# Reading an interface: a small helical binder on a carrier domain-containing protein

The target is a carrier domain-containing protein from Gemmataceae.

Target sequence: MSSYAVYVGVGLLVSLYLLAKWRRRMFEEQFPPISDAEFLALCTPGTDPKVALKVRRIVADHFAVEYERVYPSTRFIEDLGAD

Starting binder sequence: PNYDPLVHGIANAKDDAELVKKLYQAFKEEGPSKEAKRELAKDLKEILKMEMIEEVREVIKEIIAELEAQ

A model of the two together, with the target as the first chain:
């Protein structure tokens, strides 16, 4: 196996690791933690709190994201990597 | 009980069939009334007017059929 191929492979893995780390950091800066009360205040008026918070939990668990960083305006598909 | 947040969650999951299934499972676990099932089916029919991948469209259609059979 050529030294060039090993070097390129290691460089790719390091680059992917750094990209993943920076995407996580950017996500954490864009979505600081908020309480349930703050979350509900951002919801459309008339939203049932019990149902909204249940959805918040399901989304957090589904995307493996901290519960406190899930926002009502989070476009789960666009903001959490669902493209 | 007002299920609007769950309906909005499904609409935002238009490219994620597994999330749609999880939200529907949560709806079933709440023990919804027959009227709540009819309302969800109506709301899901409106969601089907949106663009989405075919897998999600098929899941939503199956959910509607299940709700209307109950």
């Amino acid at each position: 196996m050529s030294s060039y191929a090993v070097y390129v492979g290691v460089g790719l893995l390091v680059s992917l690791y750094l990209l993943a780390k920076w995407r996580r950091r950017m996500f954490e800066e864009q979505f600081p933690p908020i309480s349930d009360a703050e979350f509900l205040a951002l919801c459309t008026p008339g939203t049932d709190p019990k149902v909204a918070l249940k959805v918040r939990r399901i989304v957090a668990d589904h995307f493996a994201v901290e519960y406190e960083r899930v926002y009502p305006s989070t476009r789960f598909i666009e903001d959490l990597g669902a493209d | 009980p007002n299920y609007d947040p769950l309906v909005h969650g499904i609409a935002n999951a238009k490219d994620d069939a597994e999330l749609v299934k999880k939200l529907y499972q949560a709806f079933k676990e709440e023990g919804p009334s027959k009227e709540a099932k009819r309302e969800l089916a109506k709301d899901l029919k409106e969601i089907l007017k949106m663009e989405m991948i075919e897998e999600v469209r098929e899941v939503i259609k199956e959910i509607i059929a299940e709700l209307e059979a109950q």

All the structures and binding outcomes below are computed by a prediction model; none has been measured in an assay.

## Helix 1 and the loop that follows it

Gly9 of the binder sits in helix 1 and has no side chain to offer the target. What does p.Gly9Trp do? The predicted result is a gain, and this design becomes the best so far. Gly9 makes no steady contact, whereas Trp9 lies against the target's Val55, Val59, Val70, Pro72 and Phe76. A large aromatic ring probably suits this greasy surface. The whole binder also shifts its placement, so the ring may not be the only cause.

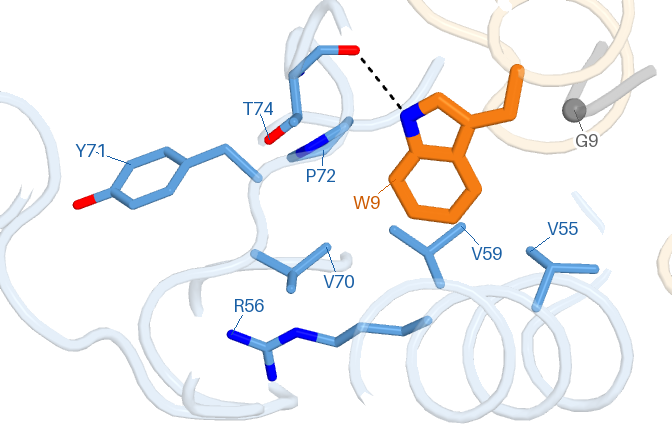
Close-up of p.Gly9Trp, with the old side chain in gray, the new one in orange and target residues including Val55, Val59, Val70 and Pro72 in blue. Throughout, dashed lines are the polar contacts of just the one model drawn; some don't hold up in repeat predictions, and the text doesn't count them.

With Trp9 kept, consider the end of helix 1 and the loop after it. Can larger side chains find more to hold there, through p.Asn12Tyr and p.Ala13Lys together? Predicted binding stays about the same, so neither substitution is carried forward. Tyr12 does gain contacts with the target's Phe63, Arg75 and Glu78, and its side chain hydrogen-bonds to the backbone of Arg75 and Glu78. Lys13 adds only marginal contact. Why the new contacts bring no predicted benefit is not clear from the structure.

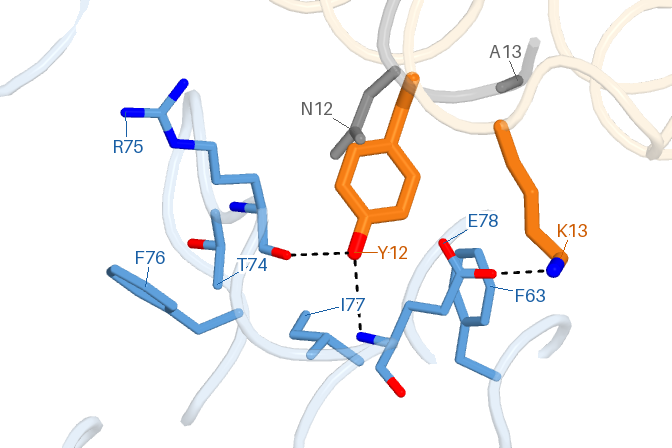
Close-up of p.Asn12Tyr and p.Ala13Lys, with target residues including Phe63, Arg75 and Glu78.

The next design pairs two distant sites: p.Tyr3Phe in the N-terminal loop and p.Glu29Lys in helix 2. Is removing a hydroxyl and reversing a charge tolerated? Computed binding goes down, and the best design so far stands. Phe3 gains backbone hydrogen bonds with the target's Thr44 and touches Ser73. Glu29, however, had a salt bridge with the target's Lys54, and Lys29 scarcely meets that residue. Two positive charges facing each other are a likely cost, though the pair does not show how much each substitution contributes.

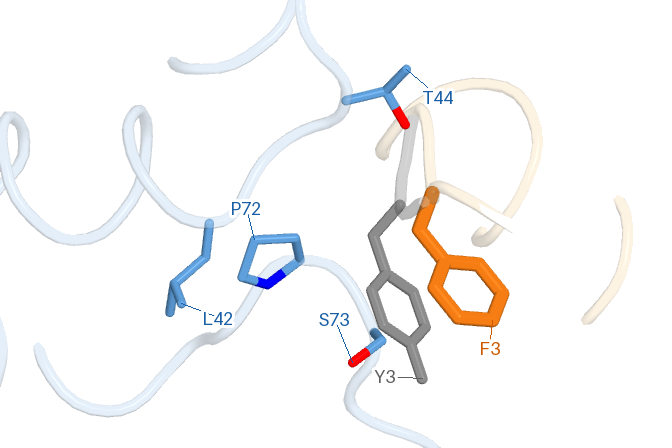
Close-up of p.Tyr3Phe, with target residues including Thr44 and Ser73.

Asp16 lies in the loop between the helices, next to the target's His62. Would an aromatic ring serve better, as in p.Asp16Tyr? The modelled interaction becomes far weaker, and Asp16 stays. Asp16 both touches His62 and hydrogen-bonds to it; Tyr16 only grazes His62, Phe63, Ala82 and Asp83. Lys22 of the binder loses its own hydrogen bond to His62 as well. A small acidic side chain probably suits the histidine better than a bulky ring.

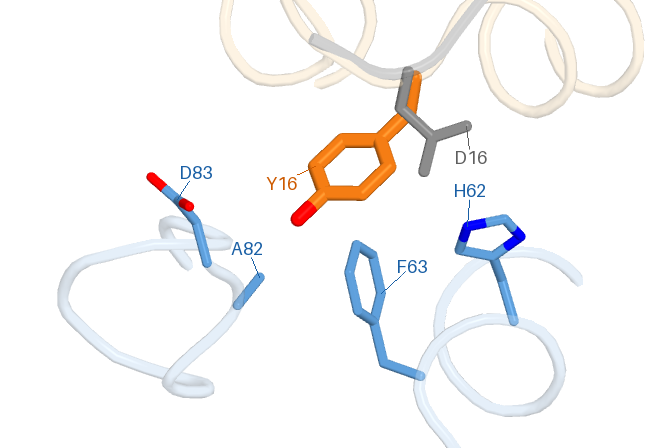
Close-up of p.Asp16Tyr, with the target's His62, Phe63, Ala82 and Asp83.

Back in helix 1, does Trp9 need its full size, or will a smaller greasy residue do? The design combines p.Trp9Leu with p.Asn12Gln. It is expected to be a much weaker binder, and both original residues are retained. Leu9 keeps Val59 and picks up Ile77, but gives up the target's Val55, Val70, Pro72 and Phe76. Gln12 rests on Thr74 and Ile77, a modest addition. The lost aromatic surface is a plausible reason, but the two substitutions are not separated here.

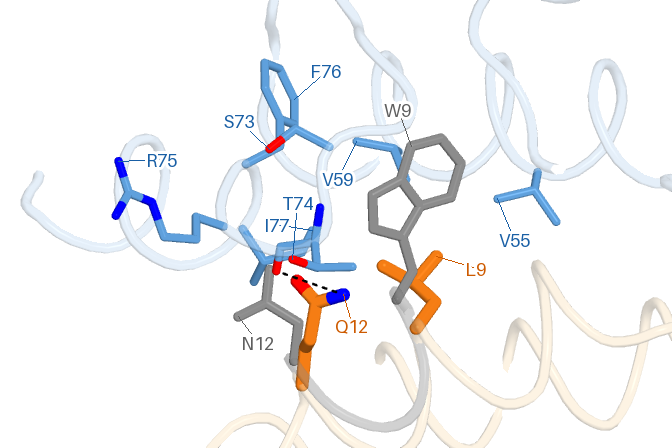
Close-up of p.Trp9Leu and p.Asn12Gln, with target residues including Val55, Val59, Thr74 and Ile77.

## The start of helix 1 and the N-terminal loop

Pro5 opens helix 1 against the target's Cys43 and Thr47, while Leu19 in helix 2 touches His62 and Phe63. What follows from p.Pro5Leu with p.Leu19Ala? There is a predicted gain, and both substitutions join the best design so far. Leu5 reaches a different set of target residues: Phe39, Ala52, Val55 and Pro72. Ala19 keeps His62 but lets go of Phe63. The flexible, greasy leucine seems to fit its new surroundings, yet this pair alone cannot assign the credit.

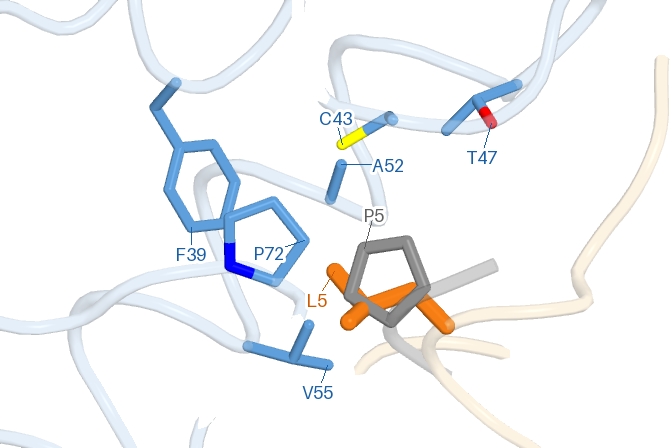
Close-up of p.Pro5Leu, with target residues including Phe39, Ala52, Val55 and Pro72.

Asn2, in the N-terminal loop, faces the target's loop from Thr44 to Asp48. Could a greasy side chain take its place, as in p.Asn2Leu? Predicted binding is far weaker, so Asn2 remains. Its side chain hydrogen-bonds to Thr44, Thr47 and the backbone of Pro45, while its backbone pairs with Gly46 and Asp48. Leu2 retains only contact with Asp48, and neighboring Tyr3 loses its hold on Asp48 too. A leucine side chain cannot form hydrogen bonds, which probably matters on this polar stretch.

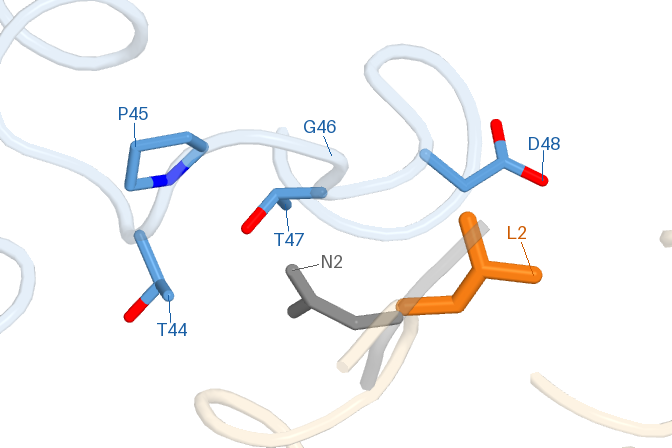
Close-up of p.Asn2Leu, with the target's Thr44, Pro45, Gly46, Thr47 and Asp48.

Ala13 follows helix 1 and rests against the target's Phe76. Is there room for a charge, as in p.Ala13Asp? The computed outcome is a large loss, and Ala13 is kept. The model no longer settles on a reliable placement for the binder, so there are no new contacts to interpret. A negative charge beside a phenylalanine ring is a possible reason.

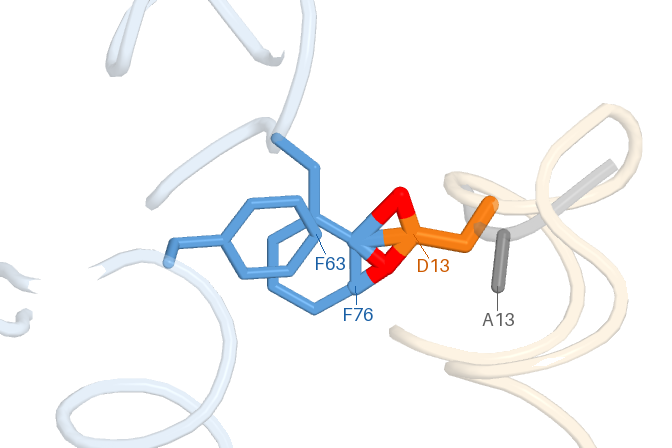
Close-up of p.Ala13Asp, with the target's Phe63 and Phe76.

## Helix 2 and its partners

If leucine works at position 5, would something larger work too? Here p.Leu5Trp is combined with p.Glu30Ala in helix 2. Predicted binding falls sharply, and neither substitution is kept. Leu5 had been nestled among Phe39, Ala52, Val55 and Pro72, and Glu30 had held the target's Lys54 through a salt bridge. With no dependable placement for the new design, its contacts cannot be read. Excess bulk and a missing charge are both candidates.

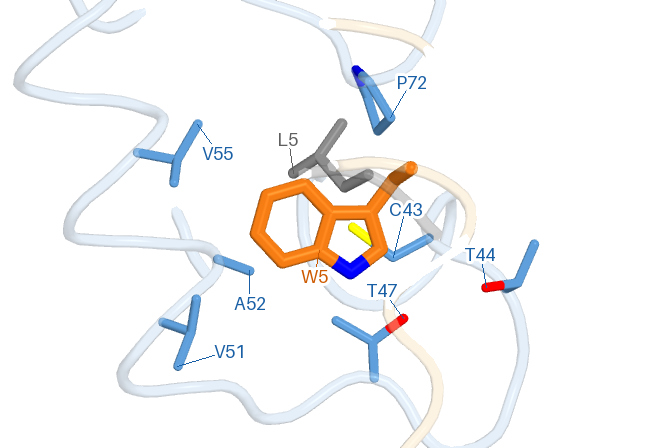
Close-up of p.Leu5Trp, with target residues including Val51, Ala52, Val55 and Pro72.

What if position 19 alone goes back to its earlier residue, by p.Ala19Leu? The modelled interaction is essentially unchanged, so Ala19 stays. Leu19 touches Phe63 and Phe76 as well as His62, but Asn2 and Asp4 lose hydrogen bonds to Thr44, and Trp9 loses one to the backbone of Thr74. Those changes may offset each other. Because leucine and alanine do equally well here, the earlier predicted gain most likely came from Leu5.

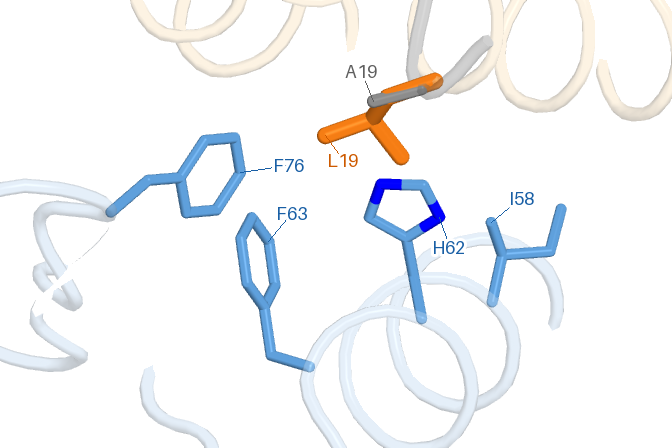
Close-up of p.Ala19Leu, with the target's Ile58, His62, Phe63 and Phe76.

Leu23 in helix 2 touches the target's Val55, and Pro1 at the chain's start touches Asp48. What do p.Leu23Trp and p.Pro1Ser do together? This is predicted to be a far weaker binder, and it is set aside. Trp23 spreads across Val55, Ile58, Val59 and Phe76, but Ser1 makes no steady contact and Asn2 loses several hydrogen bonds to the Thr44–Gly46 stretch. More contact in one place evidently does not guarantee a better prediction; which substitution is responsible remains open.

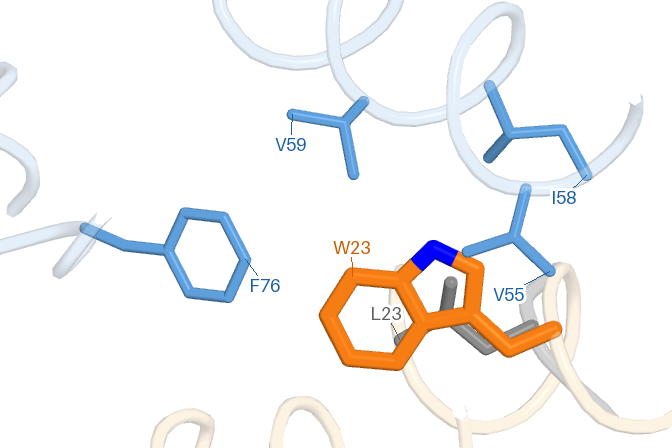
Close-up of p.Leu23Trp, with the target's Val55, Ile58, Val59 and Phe76.

Can helix 2 accept a small polar residue at one site and a greasy one at another, through p.Ala19Ser and p.Glu29Ile? Computed binding drops by a large margin, and the best design so far is unchanged. Ala19 had touched His62, and Glu29 had been paired with Lys54. No trustworthy placement emerges for the new design. Isoleucine cannot form that salt bridge, a likely cost, but the effect of Ser19 cannot be isolated.

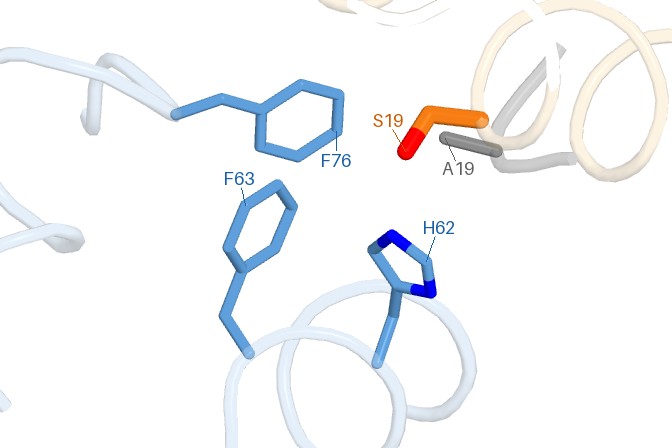
Close-up of p.Ala19Ser, with the target's His62, Phe63 and Phe76.

Glu30 touches Lys50, Val51 and Lys54 of the target. Does it matter for its charge or merely for filling space? In p.Glu30Leu, the substitution stands alone. A predicted loss follows, and Glu30 is retained. Leu30 still touches the same residues, but the salt bridge with Lys54 is gone, and Asn2 rearranges its hydrogen bonds at the other end. The missing charge is the simplest explanation.

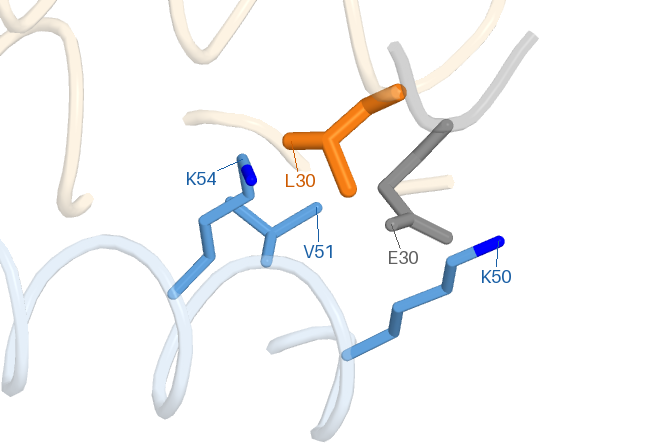
Close-up of p.Glu30Leu, with the target's Lys50, Val51 and Lys54.

## The connecting loop and the middle of helix 2

How much does the small methyl group of Ala13 contribute? The test is p.Ala13Gly. Predicted binding holds level, and Ala13 remains in the best design so far. Gly13 makes only faint contact with Phe76 where alanine rested against it, so that contact appears to add little.

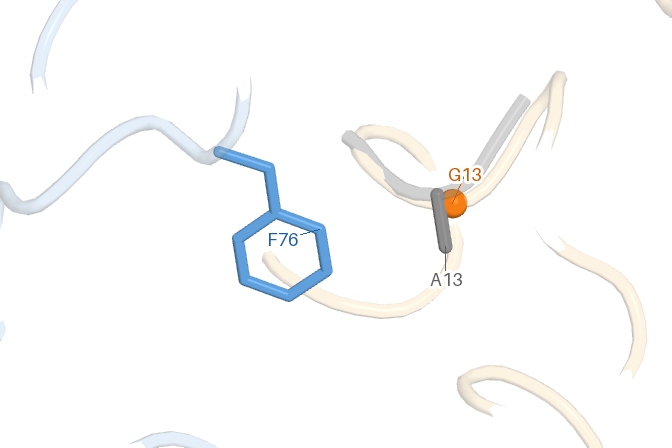
Close-up of p.Ala13Gly, with the target's Phe76.

Next door, Lys14 only brushes the target's Ile77. Would a longer side chain with the same charge help, as in p.Lys14Arg? The computed result is no real change, so Lys14 stays. Arg14 lies more firmly against Ile77, but this edge contact seems to count for little.

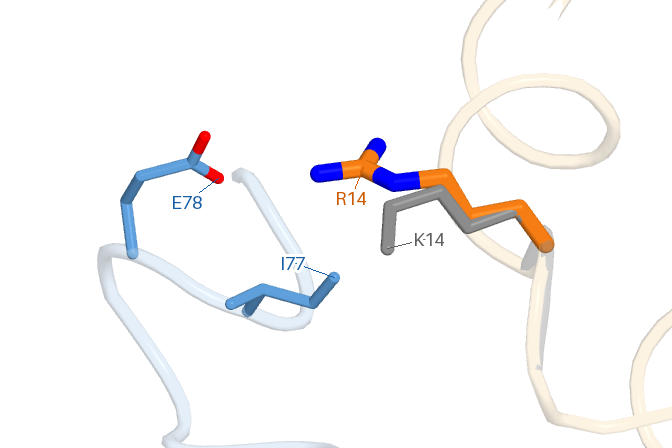
Close-up of p.Lys14Arg, with the target's Ile77 and Glu78.

Position 23 can also be examined by itself. Does an aromatic ring with a hydroxyl, p.Leu23Tyr, improve on leucine? It is predicted to bind about as well, and Leu23 is kept. Tyr23 adds Ile58 and Val59 to the contact with Val55, while Asn2 loses hydrogen bonds to Thr44, Thr47 and the backbone of Pro45. The two effects may cancel.

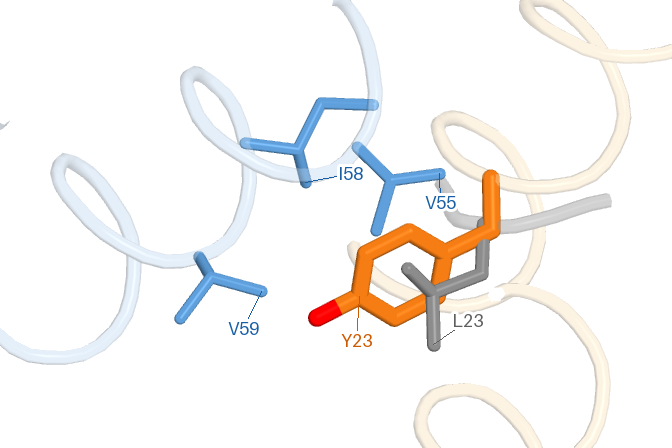
Close-up of p.Leu23Tyr, with the target's Val55, Ile58 and Val59.

And the ring without the hydroxyl, p.Leu23Phe? This design is expected to be a stronger binder, and it becomes the best so far. Phe23 meets Val55, Ile58, Val59 and Phe76, all through a nonpolar aromatic side chain. Unlike with tyrosine, no loss of Asn2's hydrogen bonds accompanies the change, which may be why the added contact pays off.

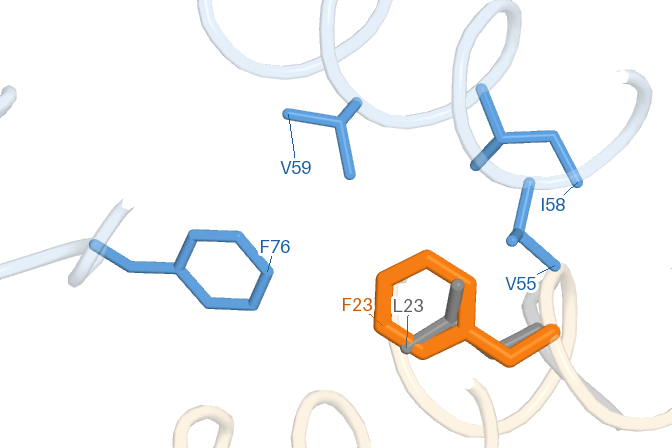
Close-up of p.Leu23Phe, with the target's Val55, Ile58, Val59 and Phe76.

With Phe23 in place, can Trp9 now be trimmed, and Glu30 reversed in charge? The design carries p.Trp9Leu and p.Glu30Lys. Predicted binding is far weaker, and both substitutions are dropped. Trp9 had covered a broad greasy area from Phe39 to Phe76, and Glu30 had been bonded to Lys54. The model finds no reliable placement for the new design. A smaller side chain and a positive charge facing lysines are both plausible causes, still unseparated.

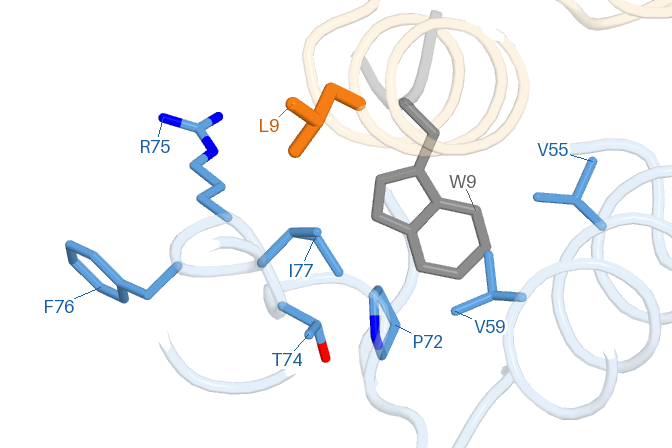
Close-up of p.Trp9Leu, with target residues including Val55, Val59, Pro72 and Phe76.

The overall best is therefore the design with Leu5, Trp9, Ala19 and Phe23, predicted to be a far stronger binder than the start.

Final binder sequence: PNYDLLVHWIANAKDDAEAVKKFYQAFKEEGPSKEAKRELAKDLKEILKMEMIEEVREVIKEIIAELEAQ

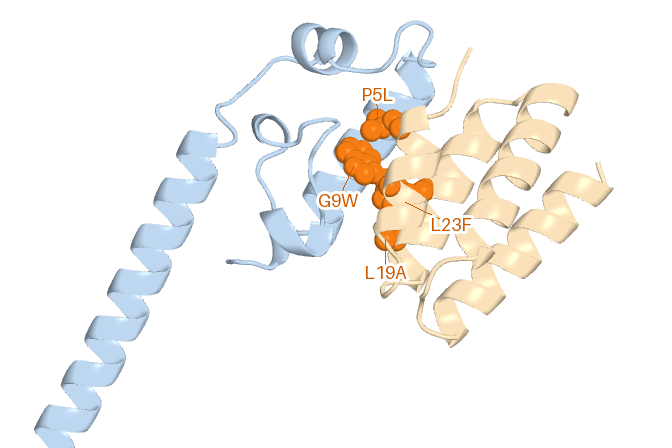
The whole final complex, with the target in pale blue, the binder in pale orange and the side chains that differ from the start as orange spheres.

## What this target wants from a binder

The predictions favor greasy side chains over the target's surface around Val55, Val59, Pro72 and Phe76: leucine at position 5, tryptophan at 9 and phenylalanine at 23. Size needs care. Leucine at 9 and tryptophan at 5 or 23 all appear in much weaker predictions, but always beside a second substitution.

They also favor polar and charged partners at the edges. Asn2 suits the target's Thr44–Asp48 loop, Asp16 suits His62, and Glu30 suits Lys54. Glu29 probably helps with Lys54 too, though it was only ever changed in pairs.

Positions 13, 14 and 19 leave some freedom: alanine or glycine at 13, lysine or arginine at 14, and alanine or leucine at 19 are predicted to perform alike. What the predictions advise against is an acidic residue at 13, a greasy one at 2 or 30, and a bulky ring at 16. Added contact is worth having when it leaves the hydrogen bonds and salt bridges elsewhere intact.